# Editing a minibinder against an endonuclease/exonuclease/phosphatase domain

How does a small protein hold a surface that mixes greasy side chains, strand backbone and scattered charges? Backbone hydrogen bonds need precise alignment, nonpolar patches need matching shapes, and charges are costly to pull out of water. This site, on an endonuclease/exonuclease/phosphatase domain-containing protein from Bilateria, presents all three problems.

Target: MSVYSPTNVALIEEVERFYDDLRTAIHHVPAHNFMIILGDFNARLGPEDAPFTYHTNTNRNGEHLAALLMEHELLAANTLFRKRMGKRWTFQDRATSMQRQLDYILVRRKWRKSILNAESYSTFDSVGSDHRVVAARLRLSLRVPKSAPRAGKPSREALNSRPTTQRR

Starting 65-residue binder: MKSIFIIDIPSKNKDKDIIITKKEIEELLKASPKKAKEIAKKIAKKNGIDAKFYKLKDKKLKLLR

Folding the sequences together gives this model.
Amino acid sequence: MSVYSPTNVALIEEVERFYDDLRTAIHHVPAHNFMIILGDFNARLGPEDAPFTYHTNTNRNGEHLAALLMEHELLAANTLFRKRMGKRWTFQDRATSMQRQLDYILVRRKWRKSILNAESYSTFDSVGSDHRVVAARLRLSLRVPKSAPRAGKPSREALNSRPTTQRR
Amino acid sequence: MKSIFIIDIPSKNKDKDIIITKKEIEELLKASPKKAKEIAKKIAKKNGIDAKFYKLKDKKLKLLR
Repeated sequence: MSVYSPTNVALIEEVERFYDDLRTAIHHVPAHNFMIILGDFNARLGPEDAPFTYHTNTNRNGEHLAALLMEHELLAANTLFRKRMGKRWTFQDRATSMQRQLDYILVRRKWRKSILNAESYSTFDSVGSDHRVVAARLRLSLRVPKSAPRAGKPSREALNSRPTTQRR
Repeated sequence: MKSIFIIDIPSKNKDKDIIITKKEIEELLKASPKKAKEIAKKIAKKNGIDAKFYKLKDKKLKLLR
């Protein structure tokens, strides 16, 4: 019985390589630009790593994602809103009916106020797919203030993340 | 691992209301590279933005538009 077969080592290295490539891609996007990363991360986040999650704990793949979020000051948008549990999961195993949250929309923390909503929909993303659609509603409008930016509790990061330099 | 998309929206697009709908995300997630390129064009045109769409696949970041 072997804990580290050649196949297991290849899978570990593939996951690590994926996140290294993603980190490189993030560095190519200018820091002041609005960036949206979306897709299937095959990763579970728990409450220790995101505010409103489907799962009760972060799994091993989720530790990689959580590290990426922390390191690059990113948020998983579809964990930012208190949705019913049935609106959080993104994947359902056809054989077992097990439900998981594996798909995420990542955005920069400084753009948190631009994210108006994010959730998974009950519609699957294609015939034969076991993944739901995840979507976000975004407003990239920083010149006309909404009431929230004027009166909200300040966060140094949130204040520094205002992308507009326009004078008022 | 399935396809990951990166949408890079330069700061010159400030003061835009950007909506990426459920259908558009669904189409991007399941589309071939050619179809994903066409969907990216439609999203950019609809929102009146100048944005770069990338697909991360097979360790490569591929520009779609």

Every structure and binding outcome here is computed, not measured. Labels such as F18 denote target residues, while binder residues go by position. Each round is compared with the working design, the best so far.

## Round 1: I to K at position 4

Can the binder's first strand take a charge here?

Result: Predicted affinity is lower, and the edit is dropped. Isoleucine rests against F18, G39 and F41, whereas the lysine variant has no reliable pose. This nonpolar patch probably cannot compensate a charge for lost water.

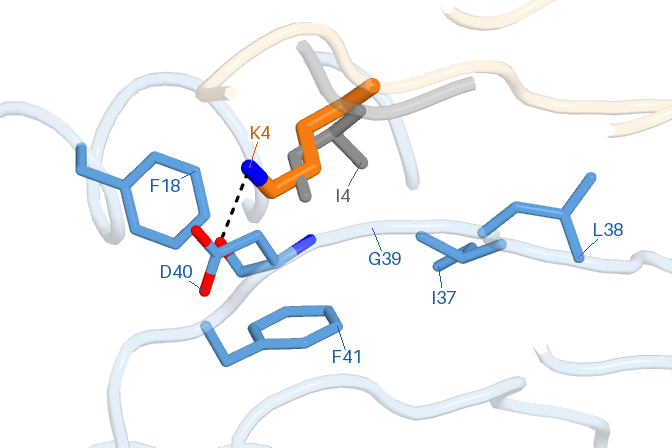
I to K at position 4 near F18, G39 and F41, with the old side chain gray, the new orange and target residues blue. Dashes in these pictures mark polar contacts in a single prediction; the text follows the consensus of the predictions, so the two can differ.

## Round 2: F to M at position 5, D to W at position 15, L to F at position 56

What do new side chains on three strands do?

Result: Predicted binding is essentially unchanged, so the working design stays. Methionine preserves phenylalanine's backbone hydrogen bond and contact with L38. Tryptophan engages L142 and R143, which aspartate only grazed, and position 56 trades L22 for F18 and D21. The added contacts bring no net benefit.

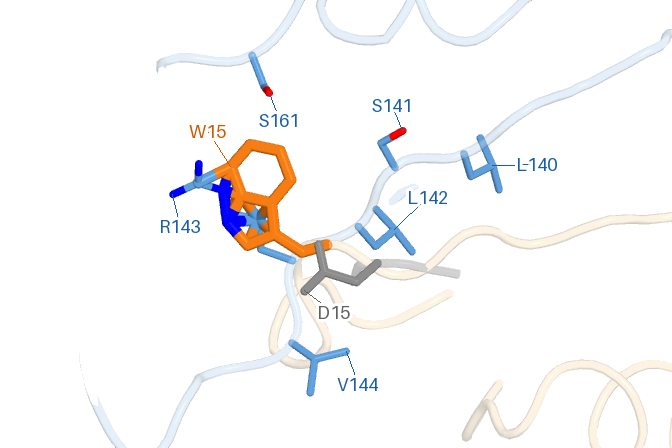
D to W at position 15, near L142 and R143.

## Round 3: D to G at position 15, I to L at position 19, I to L at position 25

How do a glycine and two leucines fare?

Result: Predicted affinity holds level, and none is kept. Positions 15 and 19 remain marginal to the interface, while the leucine at 25, in the first helix, retains A135 and adds L38.

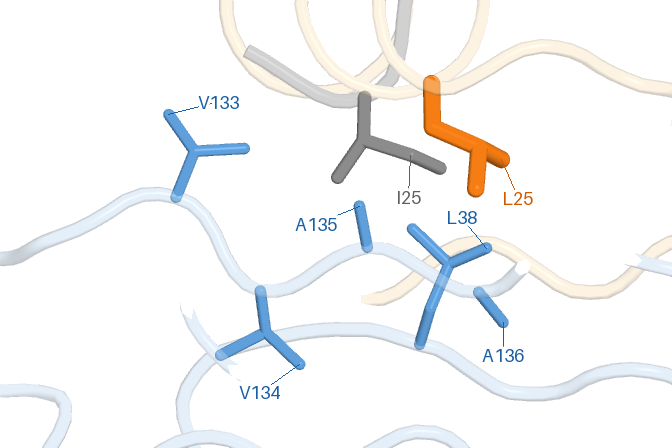
I to L at position 25, near L38 and A135.

## Round 4: I to E at position 19

Does an acid suit the second strand?

Result: The edit is predicted to boost binding and joins the working design. Isoleucine skimmed R137 and L138; glutamate skims A135 and A136. Position 61 gains contact with H28, but these changes do not clearly explain the improvement.

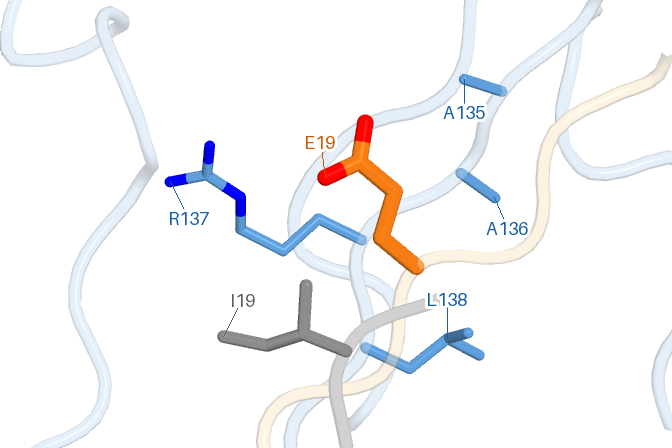
I to E at position 19, near A135, A136 and R137.

## Round 5: S to G at position 11, K to R at position 16, K to E at position 22

What follows from editing a loop, a strand and a helix together?

Result: The set is predicted to diminish binding and is discarded. Position 11 stays peripheral, but position 16 loses its backbone bond to L140. Reversing the charge at 22 removes a salt bridge to D103, and its backbone bond to V134 goes too. Position 17 also loses its salt bridge to R139, so blame cannot be assigned.

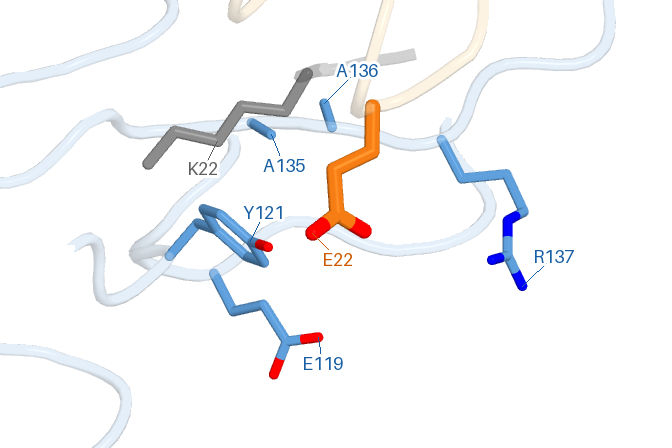
K to E at position 22 near Y121 and A135, with the old binder laid onto the new pose.

## Round 6: I to V at position 4, D to S at position 8, I to V at position 9

Can the first strand use smaller side chains?

Result: Predicted affinity falls, and the originals stay. Positions 8 and 9 keep their hydrogen bonds to N33 and F34. Valine at 4 touches F18 but no longer G39 or F41, suggesting it underfills the patch, though it is not tested alone.

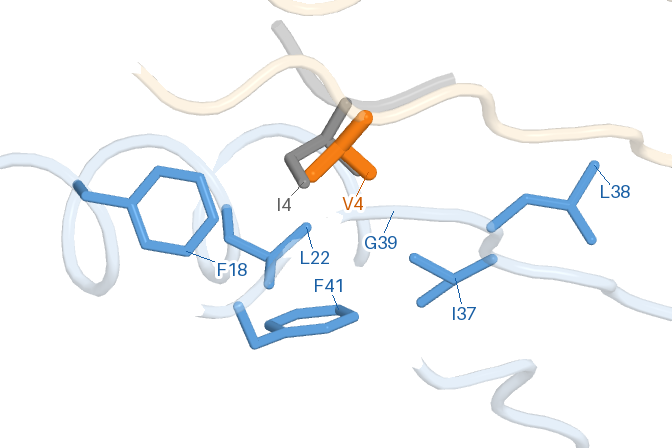
I to V at position 4, near F18, G39 and F41.

## Round 7: M to S at position 1

Does the first residue matter?

Result: Predicted affinity is higher, so serine is carried forward. Methionine only brushed D40, and serine has no lasting contact. The contacts offer no explanation.

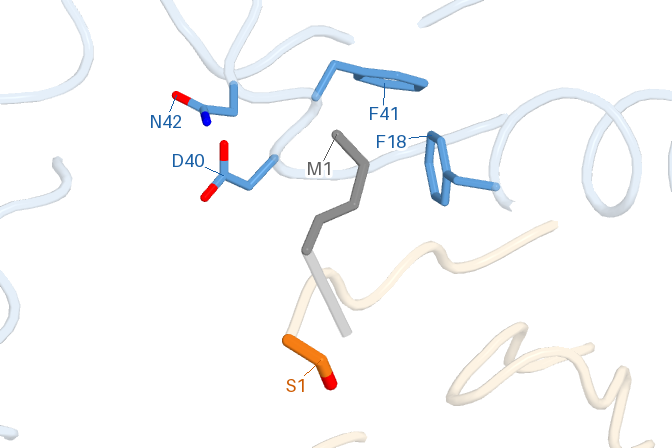
M to S at position 1, near D40.

## Round 8: P to G at position 10, E to I at position 19, L to E at position 56

What happens when a loop loses proline and two strands change charge?

Result: Predicted binding drops sharply, and all three are rejected. No dependable pose emerges. Leucine at 56 lay against D21 and L22, where glutamate might meet repulsion and a poor nonpolar fit. However, glycine may also loosen the loop, and position 19 reverses round 4's gain.

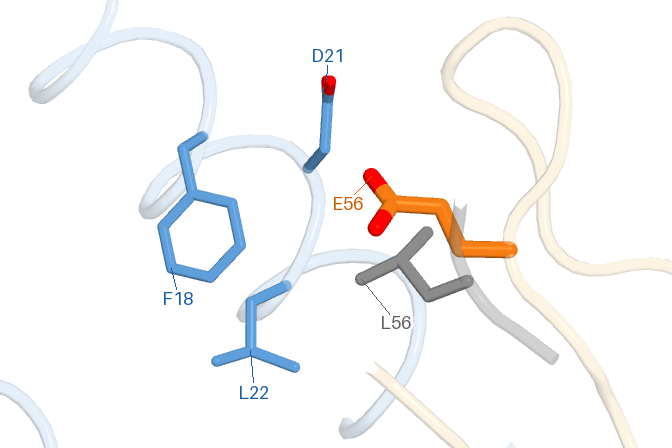
L to E at position 56, near D21 and L22.

## Round 9: K to R at position 2, E to R at position 26, L to I at position 56

How do two arginines and a leucine isomer perform?

Result: Together they are predicted to diminish binding and are set aside. Position 2 moves onto F18 and D40, position 26 gains a salt bridge to D125, and position 56 trades D21 for A25. Position 11 loses its backbone bond to N33. A new salt bridge does not guarantee a better design.

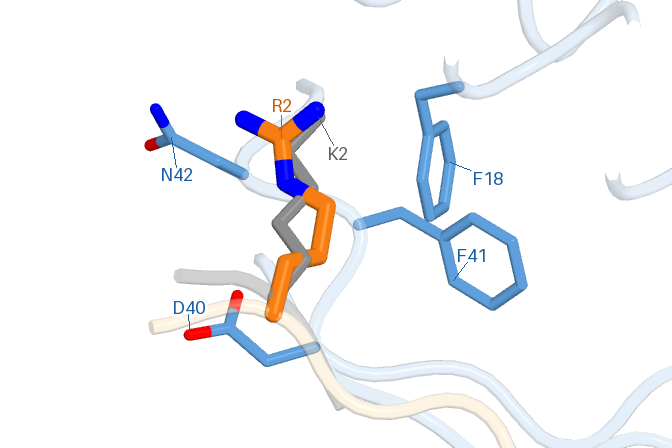
K to R at position 2, near F18 and D40.

## Round 10: K to Y at position 16, K to R at position 59, L to V at position 61

What comes of replacing two lysines and shortening a leucine?

Result: Predicted affinity is much lower, and the working design stands. The pose shifts. Tyrosine touches L140 without lysine's backbone bond, and valine loses leucine's contact with A25. Arginine forms a salt bridge with D21 but, like lysine, sits near the positive R17.

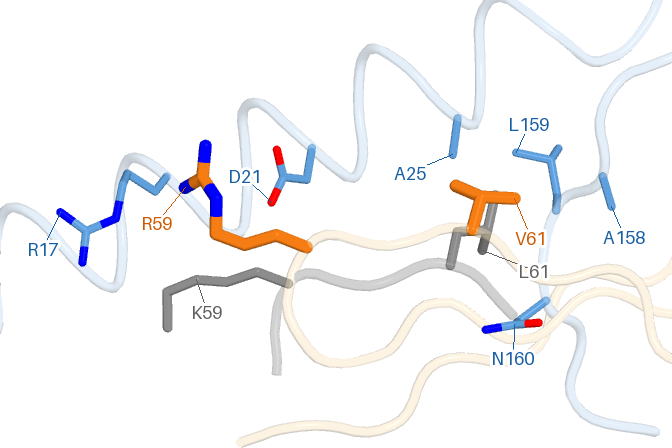
K to R at position 59 and L to V at position 61, near R17, D21 and A25.

## Round 11: D to V at position 8, K to R at position 16, I to L at position 25

Does a greasier first strand work alongside two conservative swaps?

Result: The trio is predicted to diminish binding greatly and is dropped. Valine still touches V29 but cannot make aspartate's hydrogen bond to N33. Position 16 again loses its backbone bond to L140, while leucine reaches L38. The lost bonds are plausible causes.

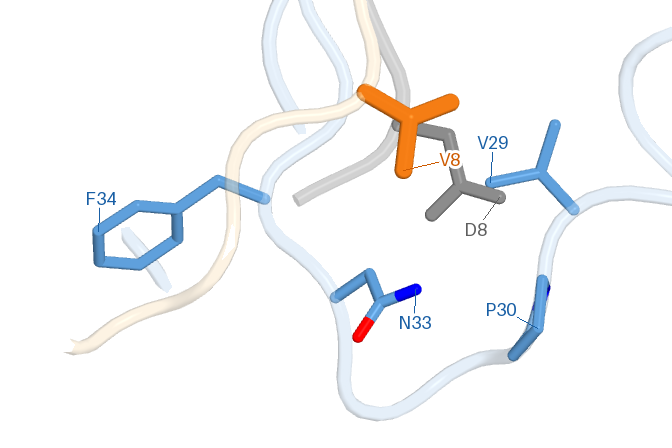
D to V at position 8, near V29 and N33.

## Round 12: S to E at position 11, D to G at position 15, I to L at position 20

What does reworking the second strand and its preceding loop do?

Result: Predicted affinity rises, and all three are adopted. Position 11 swaps a backbone bond to N33 for contact with H32, and glycine gives up a salt bridge to R143. Where isoleucine only grazed A136, leucine bonds to its backbone and leans on I36. Better strand pairing may outweigh the losses.

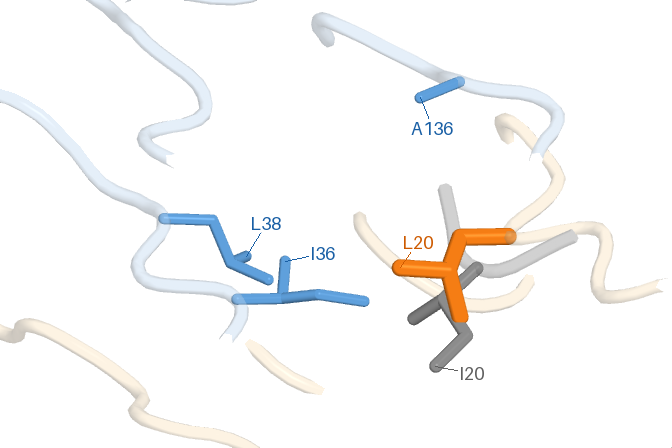
I to L at position 20, near I36 and A136.

## Round 13: K to P at position 2, N to Y at position 13, K to G at position 59

How do three loop edits play out?

Result: They are predicted to boost binding and enter the working design. Proline gives up lysine's hydrogen bond to F41, and tyrosine finds no stable partner. Glycine removes a positive charge beside R17, possibly relieving repulsion.

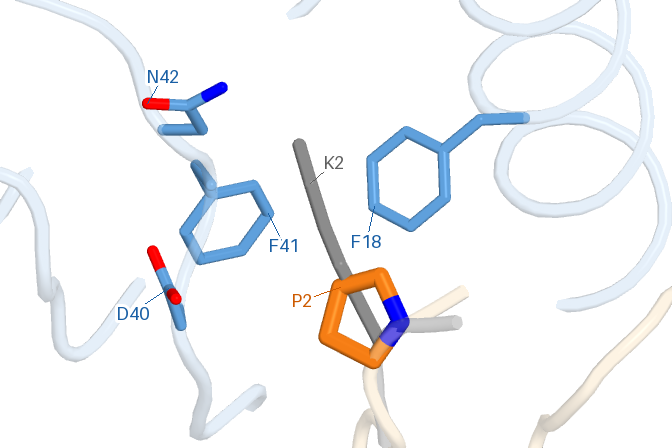
K to P at position 2, near D40 and F41.

## Round 14: E to L at position 26

Would the first helix prefer a nonpolar residue here?

Result: Predicted affinity stays about the same, and glutamate remains. Leucine settles against V133, which glutamate scarcely reached, without evident benefit.

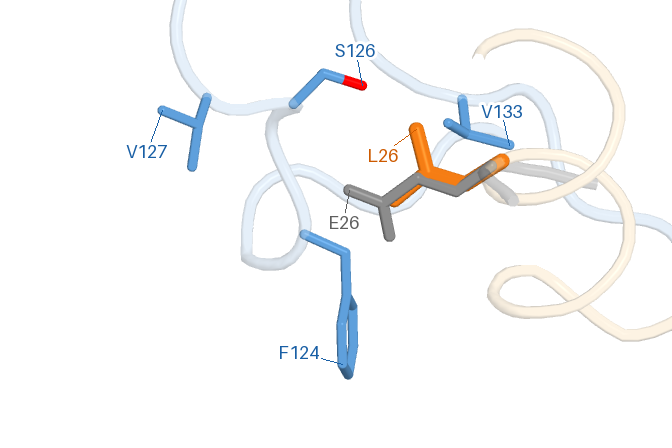
E to L at position 26, near V133.

## Round 15: K to A at position 14, K to A at position 22, K to E at position 34

What does removing three lysines do?

Result: Predicted affinity is higher, and the set is kept. Alanine at 14 retains W111 and adds L142, while alanine at 22 retains Y121. Position 34, in the second helix, stays off the interface. Small nonpolar groups may suit these spots, although reduced positive charge could also contribute.

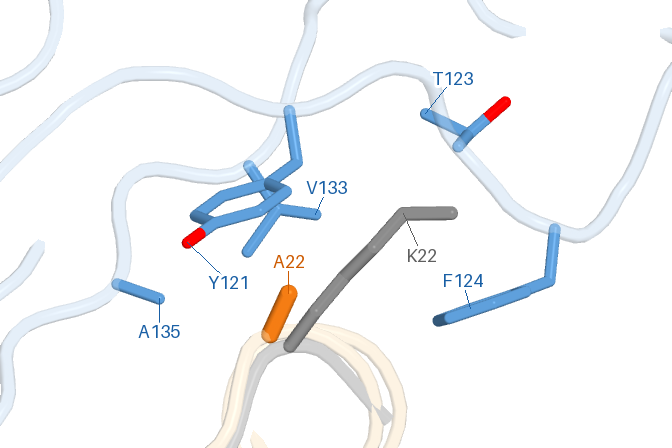
K to A at position 22, near Y121.

## Round 16: I to M at position 25

Does a longer, flexible side chain fit this helix position?

Result: The edit is predicted to diminish binding, so isoleucine stays. Methionine touches L38 instead of V133 and A135, suggesting that isoleucine's compact shape fits better.

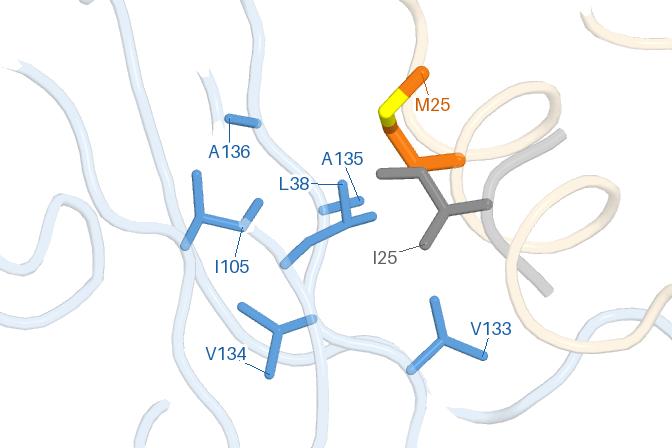
I to M at position 25, near L38, V133 and A135.

## Round 17: G to K at position 59

What if this loop regains its lysine?

Result: Predicted affinity is lower, and glycine is retained. Lysine again approaches R17, while position 20 loses I36 and position 26 loses T123. This isolated reversal suggests glycine contributed in round 13, probably by avoiding repulsion.

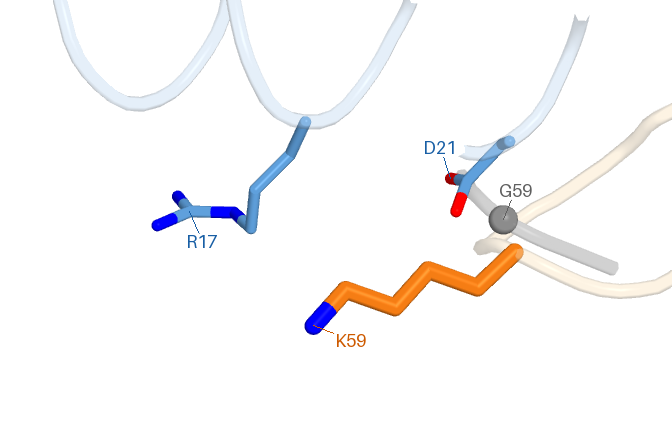
G to K at position 59, near R17 and D21.

## Round 18: I to L at position 9, I to T at position 25, L to F at position 61

Can three aliphatic residues change shape at once?

Result: Predicted binding suffers heavily, and none is kept. Position 9 preserves its contacts, but threonine trades V133 and A135 for L38. Phenylalanine loses H28 and takes over D21 and L22 from position 56, perhaps crowding its neighbor.

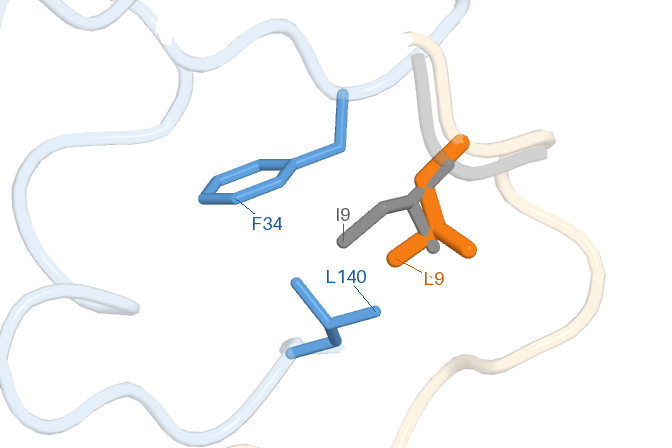
I to L at position 9 near F34 and L140, with the old binder laid onto the new pose.

## Round 19: I to R at position 4, I to L at position 7, I to F at position 18

How replaceable are these strand isoleucines?

Result: Predicted affinity is far lower, and the edits are rejected. The model finds no trustworthy pose. Position 7 had paired with I36's backbone, and position 18 with L138's. Charge at position 4 is a likely culprit given round 1, but the other edits may contribute.

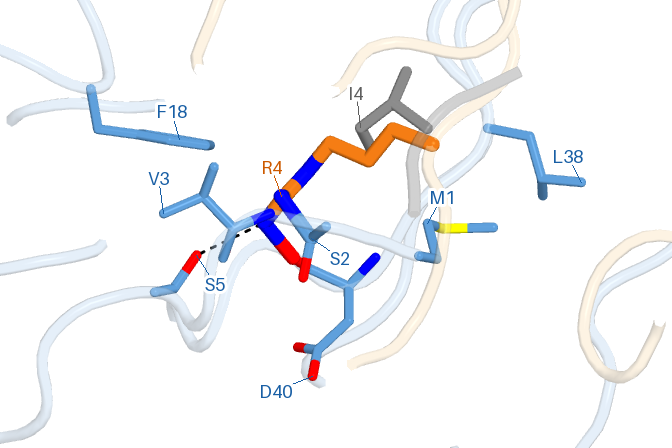
I to R at position 4, near F18, L38 and D40.

## The resulting design

The best design combines rounds 4, 7, 12, 13 and 15. Its predicted affinity is far higher than the start's, and its interface is confidently modelled.

Final binder: SPSIFIIDIPEKYAGKDIELTAKEIEELLKASPEKAKEIAKKIAKKNGIDAKFYKLKDGKLKLLR

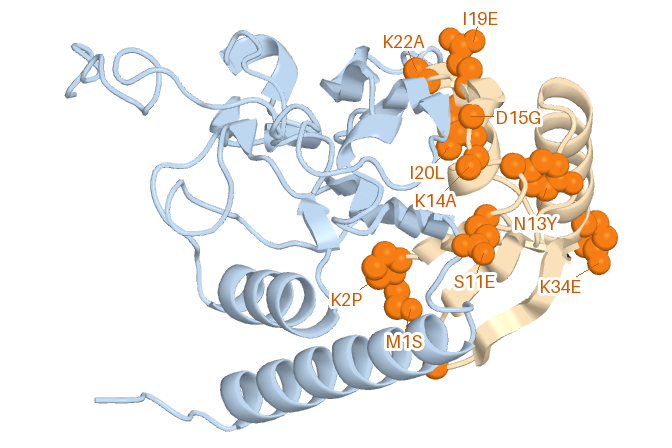
The final complex, with the target pale blue, the binder pale orange and side chains that differ from the start as orange spheres.

## What this target wants

The predictions favor two paired binder strands. Positions 5, 7 and 9 hydrogen-bond to the backbone of L38, I36 and F34, while positions 15, 16, 18 and 20 pair with L140, L138 and A136.

Around that framework, they favor isoleucine at 4 against F18 and F41, and at 25 against V133 and A135. Isoleucines at 6, 9 and 18 and leucines at 20, 56 and 61 supply further nonpolar contact, with alanines fitting at 14 and 22, though none is tested alone. Polar anchors come from aspartates at 8, bonded to N33, and 17, paired with R139. Serine at 1, glutamate at 19 and glycine at 59 are favored despite little direct contact.

The predictions disfavor positive charge at 4 or beside R17, methionine at 25, and combinations that break the backbone bond between position 16 and L140.